Interviewer: The target is replication factor A protein 3 from Amanita, possibly one domain of it, and the binder is a small protein of 75 residues.
Target sequence: MSTEPQHISPRVNSALFPKYQNKIVRLTCKVLAVHGDRATVLASDGGELHVQMSRDHNMGETPYVELIGTVLDPTTLKLLTCLDMKELDMTVVDQAINLMHDPRFAGRFWGAS
Starting binder sequence: SSEKAEILREQMIILSKIVDVYFPNLSDEKKEKLKELFEKYLKRDMPDMVQGGETFSEIRSYFDSAFSDYDKLFQ

Predicted structure:
Amino acid sequence: MSTEPQHISPRVNSALFPKYQNKIVRLTCKVLAVHGDRATVLASDGGELHVQMSRDHNMGETPYVELIGTVLDPTTLKLLTCLDMKELDMTVVDQAINLMHDPRFAGRFWGAS
Amino acid sequence: SSEKAEILREQMIILSKIVDVYFPNLSDEKKEKLKELFEKYLKRDMPDMVQGGETFSEIRSYFDSAFSDYDKLFQ
Repeated sequence: MSTEPQHISPRVNSALFPKYQNKIVRLTCKVLAVHGDRATVLASDGGELHVQMSRDHNMGETPYVELIGTVLDPTTLKLLTCLDMKELDMTVVDQAINLMHDPRFAGRFWGAS
Repeated sequence: SSEKAEILREQMIILSKIVDVYFPNLSDEKKEKLKELFEKYLKRDMPDMVQGGETFSEIRSYFDSAFSDYDKLFQ
């Protein structure tokens, strides 16, 4: 019997955004810039993404974060939660994402399908 | 809380084996960073799963199901 939890959203890089349009994802990224209710971030694969936020965001407080949000289009995330990741090696992050989405393990890891 | 710690330890053993097999040419330094990253993710995911209403039995079953055949693929 499948035991995949419905609330665990997949972790993604920028190349995966089109696959998850209108779905909630988790994005580990580096904050590049914050301008009011908008931010630019660098995903683990080097893709630049745009983040739409409410005024009550904590973007820009720390450089490496995990964002939980809804994919609005292939380059834009609507922010729900921003969590501090402290220090990261982004090449390591992308290797983790690639493992999670490897077709041999698709549907077995952390919300990846 | 002790059940949560037990699940974390069990899943980290499996993930460490997967890292060693899946990334055989990755430096030891990068492998350790990758294992540390997975541990950060697991520690974060377990509270979110509990907050979403899942029992510890369901959480354990989810991770066990995800890895149940992995060792067989690479033995």
Every structure and outcome discussed here is computed, not measured, and any call about binding may turn out to be mistaken. The first variant is D48E + L73F, with the starting binder as the baseline. How is binding expected to shift, if at all?

Designer: D48 is on the binder's helix 2 and has only slight contact with the target's H7. L73 is on helix 3 and just grazes the target's F105. One replacement lengthens an acid while keeping its charge; the other trades an aliphatic side chain for an aromatic one. Binding is predicted to shift upward. E48 now forms a salt bridge with the target's R26, and F73 reaches R104 and F105. Elsewhere, F38 gains contact with F109 while E54 loses H7. A likely reason is that the longer acid can meet a positive charge, though the larger ring may matter as much. Both replacements enter the baseline.

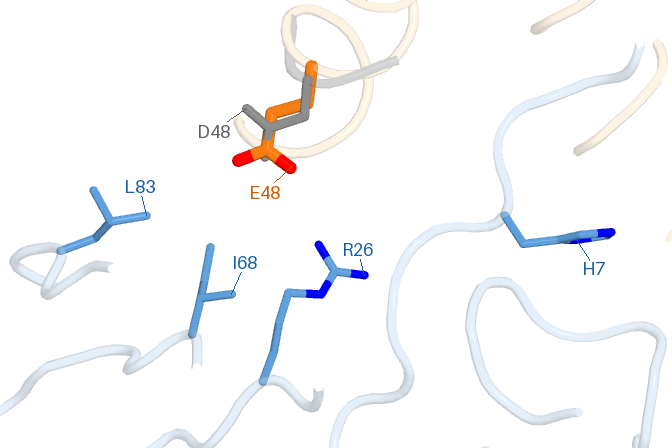
D48E on the binder, shown with target residues H7, R26, I68 and L83; the old side chain is gray, the new one orange and the target's residues blue. In every panel, a dashed line is a polar contact in that particular model; the text counts only contacts that most of the models share.

Interviewer: Next is Y41I + G52R. For predicted binding to the target, is that an upgrade or a downgrade?

Designer: Y41, on helix 2, lies against the target's R11, M85 and M100 and hydrogen-bonds to T28. G52, near the end of the same helix, has no lasting contact with the target. The prediction is neither; it is a sideways move. I41 keeps R11 and touches W110, but the hydrogen bond to T28 is gone. R52 hydrogen-bonds to the backbone of H7, yet it sits close to R26, which has the same charge. R44 also loses its salt bridge with E66, A66 loses R108, and Y62 gains H7. Gains and losses may simply offset each other. The baseline keeps Y41 and G52.

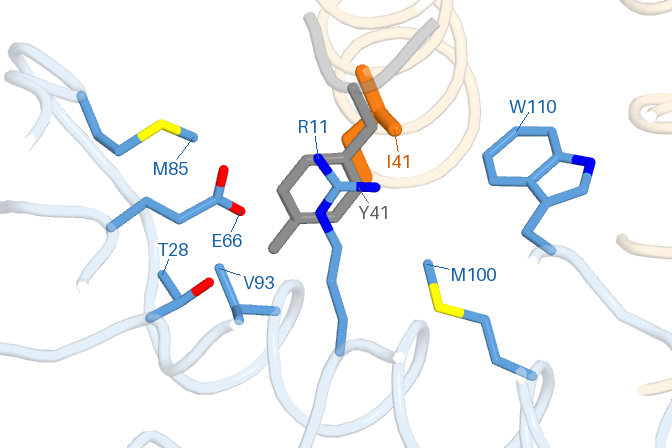
Y41I on the binder, with target residues R11, T28, E66, M85, V93, M100 and W110.

Interviewer: Now K30R + G52R. Is this variant predicted to bind better or worse than the baseline?

Designer: K30, on helix 2, forms a salt bridge with the target's D89 and also touches V92. G52 still has no steady partner. The variant is predicted to bind about as well as the baseline. R30 holds on to D89 but gives up V92, and R52 again bonds to the backbone of H7 while sitting near R26. L34 gains Q95, K40 gains M85 and Y70 gains F105, while F23 loses L99. Arginine keeps lysine's positive charge, which may be why so little changes. Neither replacement is carried forward.

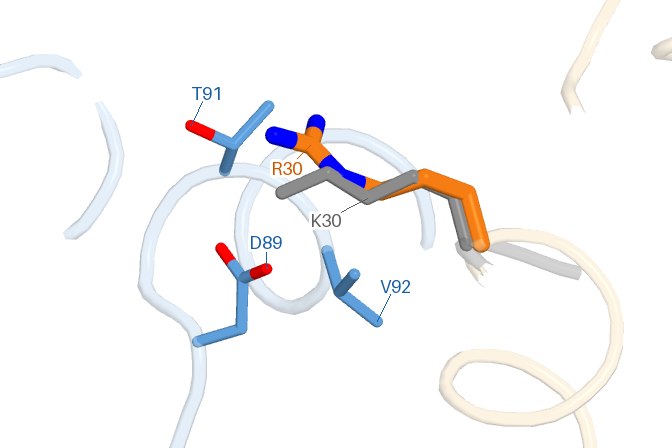
K30R on the binder, with target residues D89, T91 and V92.

Interviewer: What is K33E + L37Y likely to do to binding?

Designer: Both positions are on helix 2. K33 pairs with the target's D89 in a salt bridge and covers part of V92, and L37 nestles beside V92 and V93. The variant is likely to diminish binding, and by a large margin in the prediction. The model finds no placement it can trust, so new contacts can't be read. E33 would bring a negative charge to the spot where K33 met the acidic D89, so repulsion is a plausible cause. How much Y37 contributes can't be separated. The baseline stays as it was.

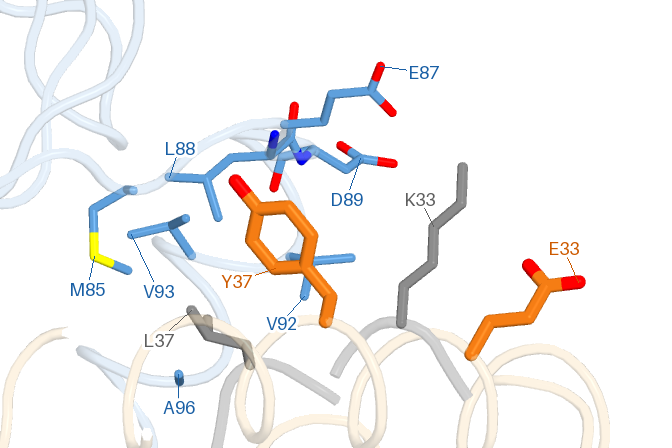
K33E and L37Y laid onto the earlier design's pose, with target residues M85, E87, L88, D89, V92, V93 and A96.

Interviewer: The next variant is R44E + M49R + E58T + F74W. Does predicted binding move?

Designer: R44, on helix 2, has a salt bridge with the target's E66, contact with L83 and a hydrogen bond to the backbone of D84. M49, on the same helix, rests on I8. On helix 3, E58 touches nothing steadily and F74 only brushes F105. Binding is predicted to shift downward, plainly though not drastically. E44 forms salt bridges with R11 and R26 but now sits near E66, an acid like itself. R49 keeps I8 and adds a hydrogen bond to the backbone of F109, while T58 and W74 find no lasting contact. K40 gains M85, F38 loses F109, and F63 exchanges W110 for F109. Turning attraction to E66 into repulsion may be part of the cost, but four replacements came together and none can be singled out. All four are dropped.

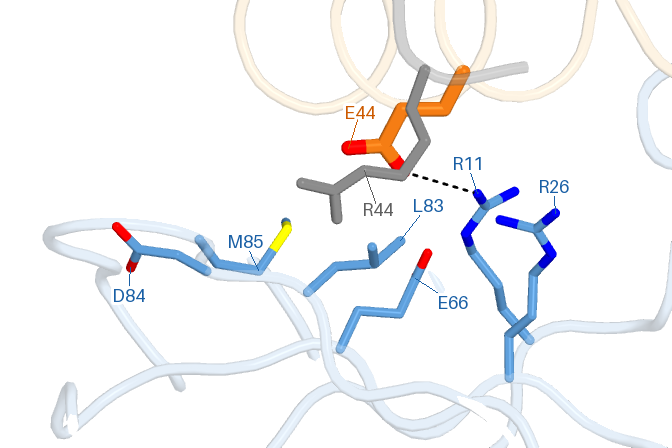
R44E on the binder, with target residues R11, R26, E66, L83, D84 and M85.

Interviewer: Take F23Q + F73Y. Is it expected to be an upgrade or a downgrade?

Designer: F23 is in the loop between helices 1 and 2, where it meets the target's Q95 and L99. F73, on helix 3, covers R104 and F105. This is predicted to be a downgrade, and a large one. No trustworthy pose comes out, so there are no new contacts to describe. Glutamine puts a polar side chain where an aromatic ring met L99, which probably suits that spot poorly. F73Y is a milder change, but nothing here isolates it. The baseline keeps both phenylalanines.

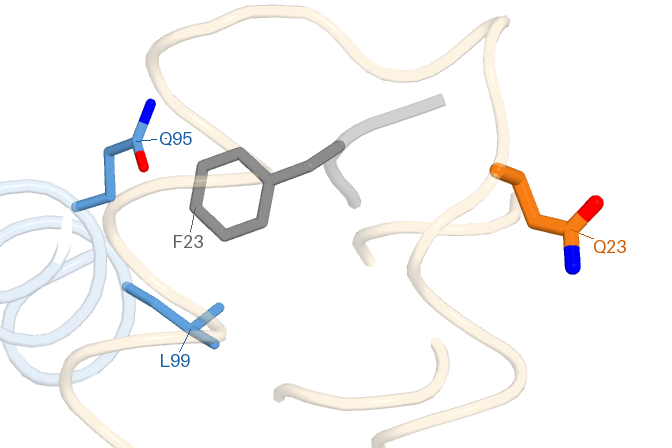
F23Q laid onto the earlier design's pose, with target residues Q95 and L99.

Interviewer: How is L42V + R44Q predicted to compare with the baseline, better or worse?

Designer: L42, on helix 2, sits against the target's W110. R44 is the residue with the salt bridge to E66, the contact with L83 and the bond to the backbone of D84. The variant is predicted to bind far worse than the baseline. V42 still reaches W110, but Q44 has only faint contact with R11, E66, L83 and M85. Y22 gains F105 and K40 gains M85, while F38 loses F109. Glutamine has no charge to pair with E66, a likely part of the loss, though the smaller V42 could share in it. Neither is kept.

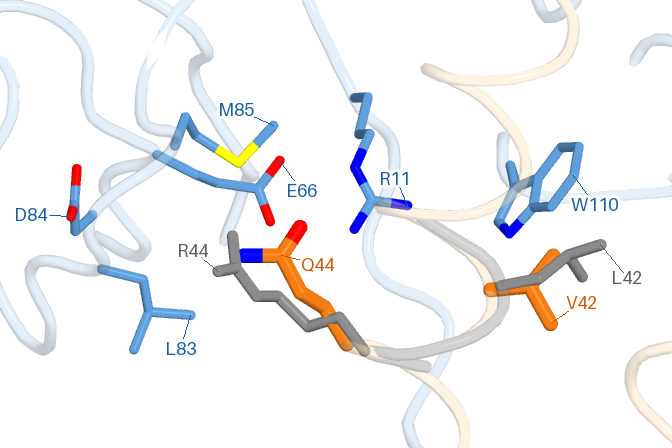
L42V and R44Q on the binder, with target residues R11, E66, L83, D84, M85 and W110.

Interviewer: And F23W + A66S: what is it likely to do?

Designer: F23 is again the loop residue touching the target's Q95 and L99. A66, on helix 3, sits against R108. The variant is likely to diminish binding, with a large predicted drop. Once more the model settles on no reliable placement, so the contacts can't explain the result. Tryptophan is bulkier than phenylalanine and may not fit here, but A66S came with it and the two can't be told apart. The baseline is unchanged.

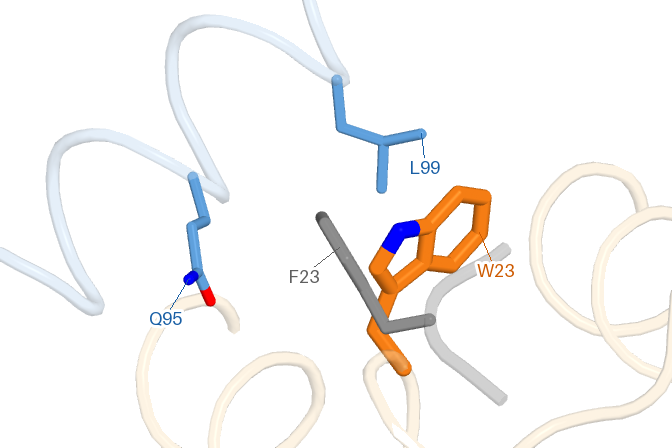
F23W on the binder, with target residues Q95 and L99.

Interviewer: With L34Y + F63L + S65Y, which way is binding expected to go?

Designer: L34, on helix 2, covers the target's V92 and A96. On helix 3, F63 lies against W110 and S65 makes slight contact with R108. Binding is predicted to shift sharply downward. Y34 stays on V92 and gains a hydrogen bond to Q95, but it loses A96, and L63 and Y65 hold nothing steadily. The whole binder also moves: L15 leaves W110 for L99, Y22 loses D102, F23 loses L99, Q11 gains F109 and K40 gains M85. Losing the aromatic contact between F63 and W110 may contribute, but the three replacements can't be separated. None is carried forward.

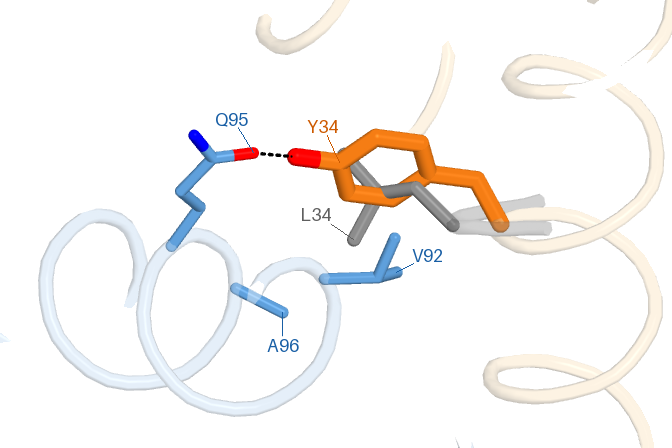
L34Y on the binder, with target residues V92, Q95 and A96.

Interviewer: Then I18L + K30T + F67M + D69W. Is this predicted to be an upgrade or a downgrade?

Designer: I18, on helix 1, touches the target's L99. K30, on helix 2, has its salt bridge with D89 and its contact with V92. On helix 3, F67 meets F109 and D69 forms a salt bridge with R108. The prediction is a downgrade, again a large one. The pose is too uncertain to read any contacts from it. Two charged residues give way to uncharged ones, so the loss of both salt bridges is a reasonable suspect, but no single replacement can be blamed. The baseline keeps all four original residues.

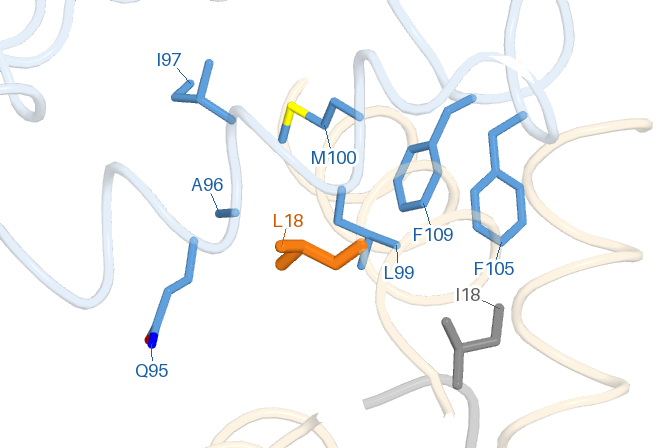
I18L laid onto the earlier design's pose, with target residues Q95, A96, I97, L99, M100, F105 and F109.

Interviewer: Is L37F + P47A + G52R + E54M predicted to bind better or worse than the baseline?

Designer: L37, on helix 2, touches the target's V92 and V93. P47 and G52, farther along that helix, have no steady contact, and E54, in the loop after it, only skims P5 and Q6. The variant is predicted to bind better than the baseline. F37 now reaches M85, L88, V92, V93 and A96. R52 bonds to the backbone of H7, still close to R26, while A47 and M54 touch nothing lasting. L34 gains Q95, K33 loses V92 and A66 loses R108. The larger ring at 37 covers more nonpolar surface, a likely help, though the others may contribute. All four join the baseline.

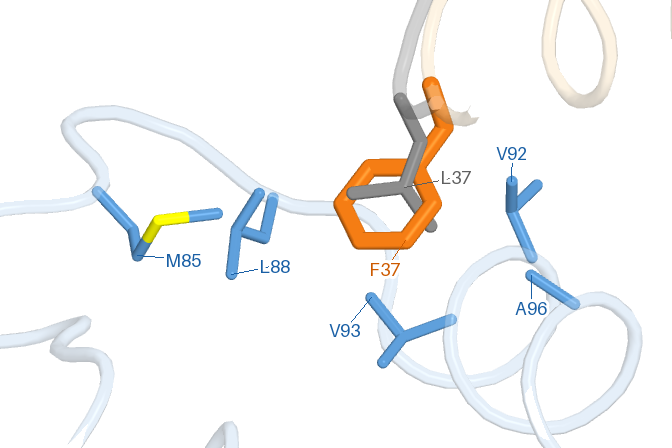
L37F on the binder, with target residues M85, L88, V92, V93 and A96.

Interviewer: What might F37V + K40L do to predicted binding?

Designer: F37 has the broad contact just described. K40, also on helix 2, hydrogen-bonds to the backbone of the target's M85 and E87 and touches M85. The likely effect is nothing much. V37 keeps only V93, and L40 touches M85 and K86 without the hydrogen bonds. Meanwhile K33 regains both its salt bridge with D89 and its contact with V92, Y41 loses M85, and D45 loses a hydrogen bond to W110. The contacts K33 recovers may offset what the two replacements give up. F37 and K40 remain in the baseline.

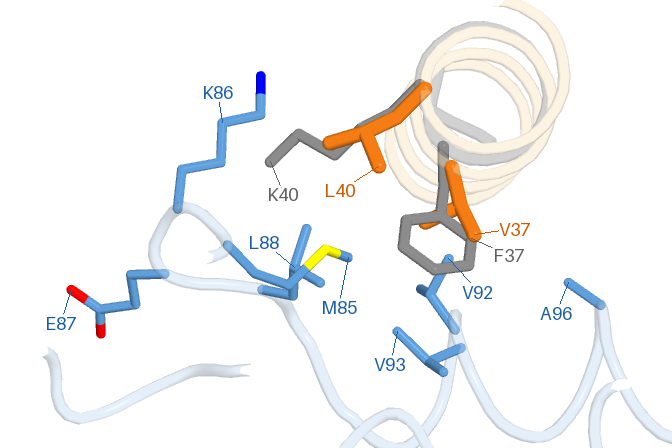
F37V and K40L on the binder, with target residues M85, K86, E87, L88, V92, V93 and A96.

Interviewer: Consider Y41I + R44I + S65R + F67L. Any predicted shift?

Designer: On helix 2, Y41 touches the target's R11, M85, M100 and W110 and bonds to T28, while R44 now touches L83 and bonds to the backbone of D84. On helix 3, S65 grazes R108 and F67 covers F109. Binding isn't predicted to shift. I41 keeps only R11, I44 turns to M85, R65 still just grazes R108, and L67 keeps F109. K30 and K33 gain V92, K33 also touches D89, L34 loses Q95 and F37 loses V92. A nonpolar side chain at 44 can suit M85, which may soften the loss of the arginine. The baseline stays put.

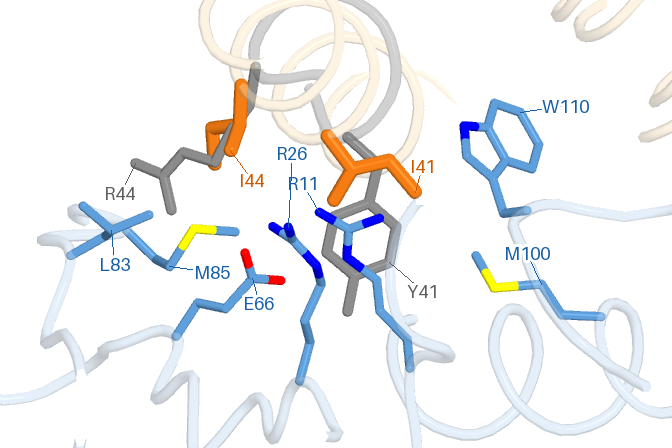
Y41I and R44I on the binder, with target residues R11, R26, E66, L83, M85, M100 and W110.

Interviewer: K30R + L34I + Y41I: a predicted upgrade, or not?

Designer: All three are on helix 2. In the current baseline K30 has no lasting contact, L34 touches the target's V92, Q95 and A96, and Y41 has the same partners as before. The variant is predicted to be an upgrade. R30 hydrogen-bonds to Q95, I34 keeps V92 and Q95 but not A96, and I41 keeps only R11. K33 gains V92, R44 exchanges L83 for M85, and F37 loses M85 and V92. The new bond from R30 may help, but with so many contacts lost, the picture doesn't fully explain the gain. All three replacements enter the baseline.

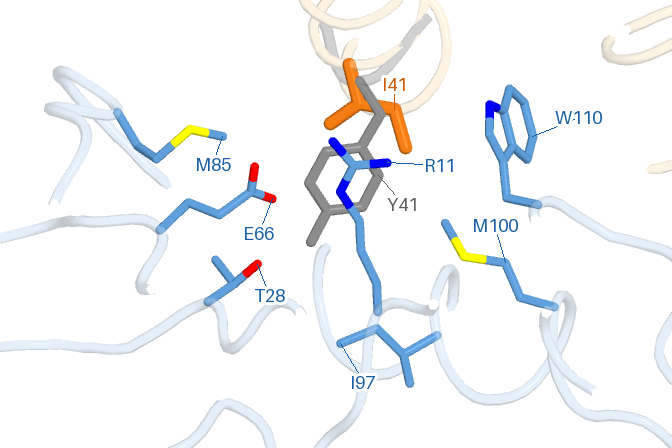
Y41I on the binder, with target residues R11, T28, E66, M85, I97, M100 and W110.

Interviewer: How is N25K + F56P + Y70A predicted to compare with that baseline?

Designer: N25, in the loop between helices 1 and 2, and F56, on helix 3, have no steady contact with the target. Y70, farther along helix 3, covers F105 and F109. The variant is predicted to bind about as well as the baseline. A70 loses both phenylalanines, K25 and P56 still touch nothing lasting, and Y62 gains I8. Perhaps the ring at 70 adds little that its neighbors don't already supply. No replacement is kept.

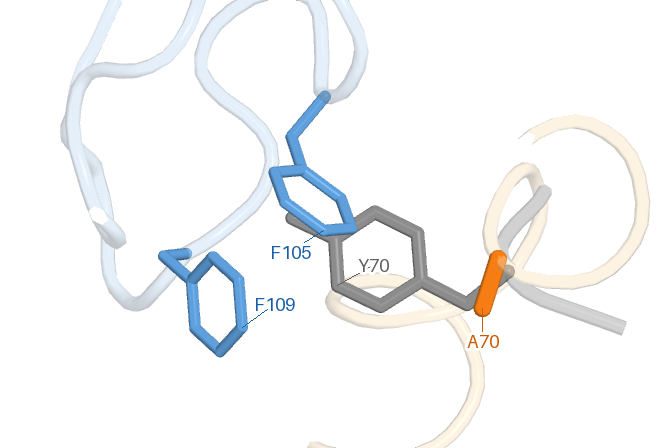
Y70A on the binder, with target residues F105 and F109.

Interviewer: And L26K + E36D + Y70A, what is that likely to do?

Designer: L26, in the loop between helices 1 and 2, lightly touches the target's Q95. E36, on helix 2, has no steady contact, and Y70 covers F105 and F109. The likely effect on binding is nothing. K26 makes fuller contact with Q95, D36 stays without a partner, A70 again loses both phenylalanines, and R30 gains V92. The polar Q95 probably tolerates a lysine nearby. The baseline is unchanged.

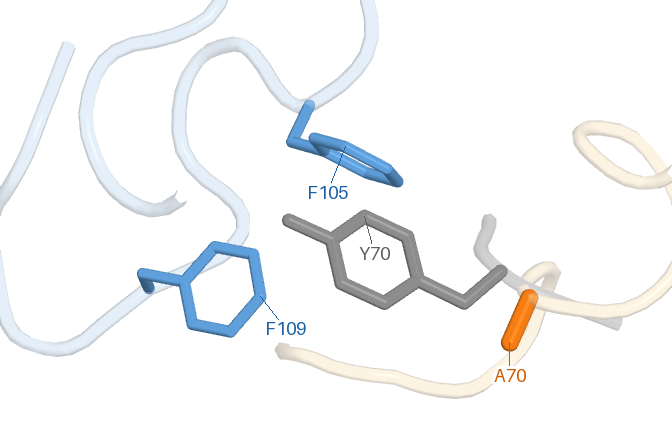
Y70A on the binder, here alongside L26K and E36D, with target residues F105 and F109.

Interviewer: Which design ends up as the overall best by prediction?

Designer: The one completed by K30R + L34I + Y41I, which also carries D48E, L73F, L37F, P47A, G52R and E54M. It is predicted to bind far better than the starting binder.
Final binder sequence: SSEKAEILREQMIILSKIVDVYFPNLSDERKEKIKEFFEKILKRDMAEMVQRGMTFSEIRSYFDSAFSDYDKFFQ

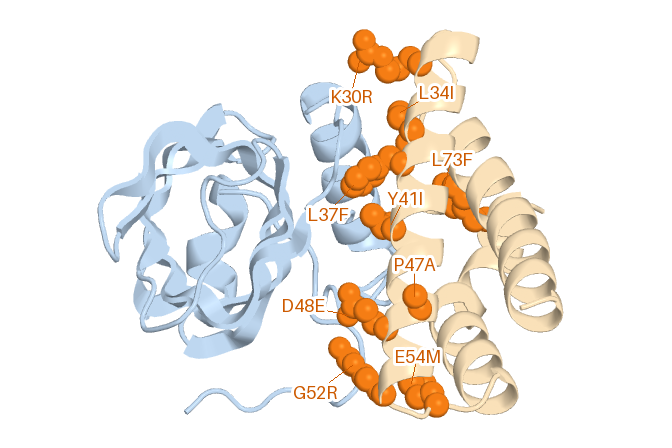
The whole final complex, with the target pale blue, the binder pale orange and the side chains that differ from the start as orange spheres.

Interviewer: What does this target want from a binder?

Designer: The predictions favor a nonpolar face with charges placed around it. In the final model, F23, I34, F37 and F38 cover the target's helix from V92 to M100, and L15, L42, F63 and F67 gather around F109 and W110. Position 23 seems to want phenylalanine: the variants with glutamine and with tryptophan are both predicted to fall far, though each carried another replacement. Position 37 takes phenylalanine well and tolerates valine, while the variant with tyrosine there, alongside K33E, does badly in the prediction.

Charge should answer charge. A positive residue at 33 suits D89, and an acid at 48 can reach R26. At 44, arginine is a sound choice beside E66; the variants with glutamate or glutamine are predicted to lose ground, while one with isoleucine holds level. Position 30 accepts lysine or arginine.

Some positions are forgiving. Y41I never accompanies a predicted loss, and Y70A twice leaves predicted binding about level. What to avoid, as far as these combined replacements can show, is an acid facing D89 or E66, a polar side chain at 23, or giving up several anchoring contacts at once.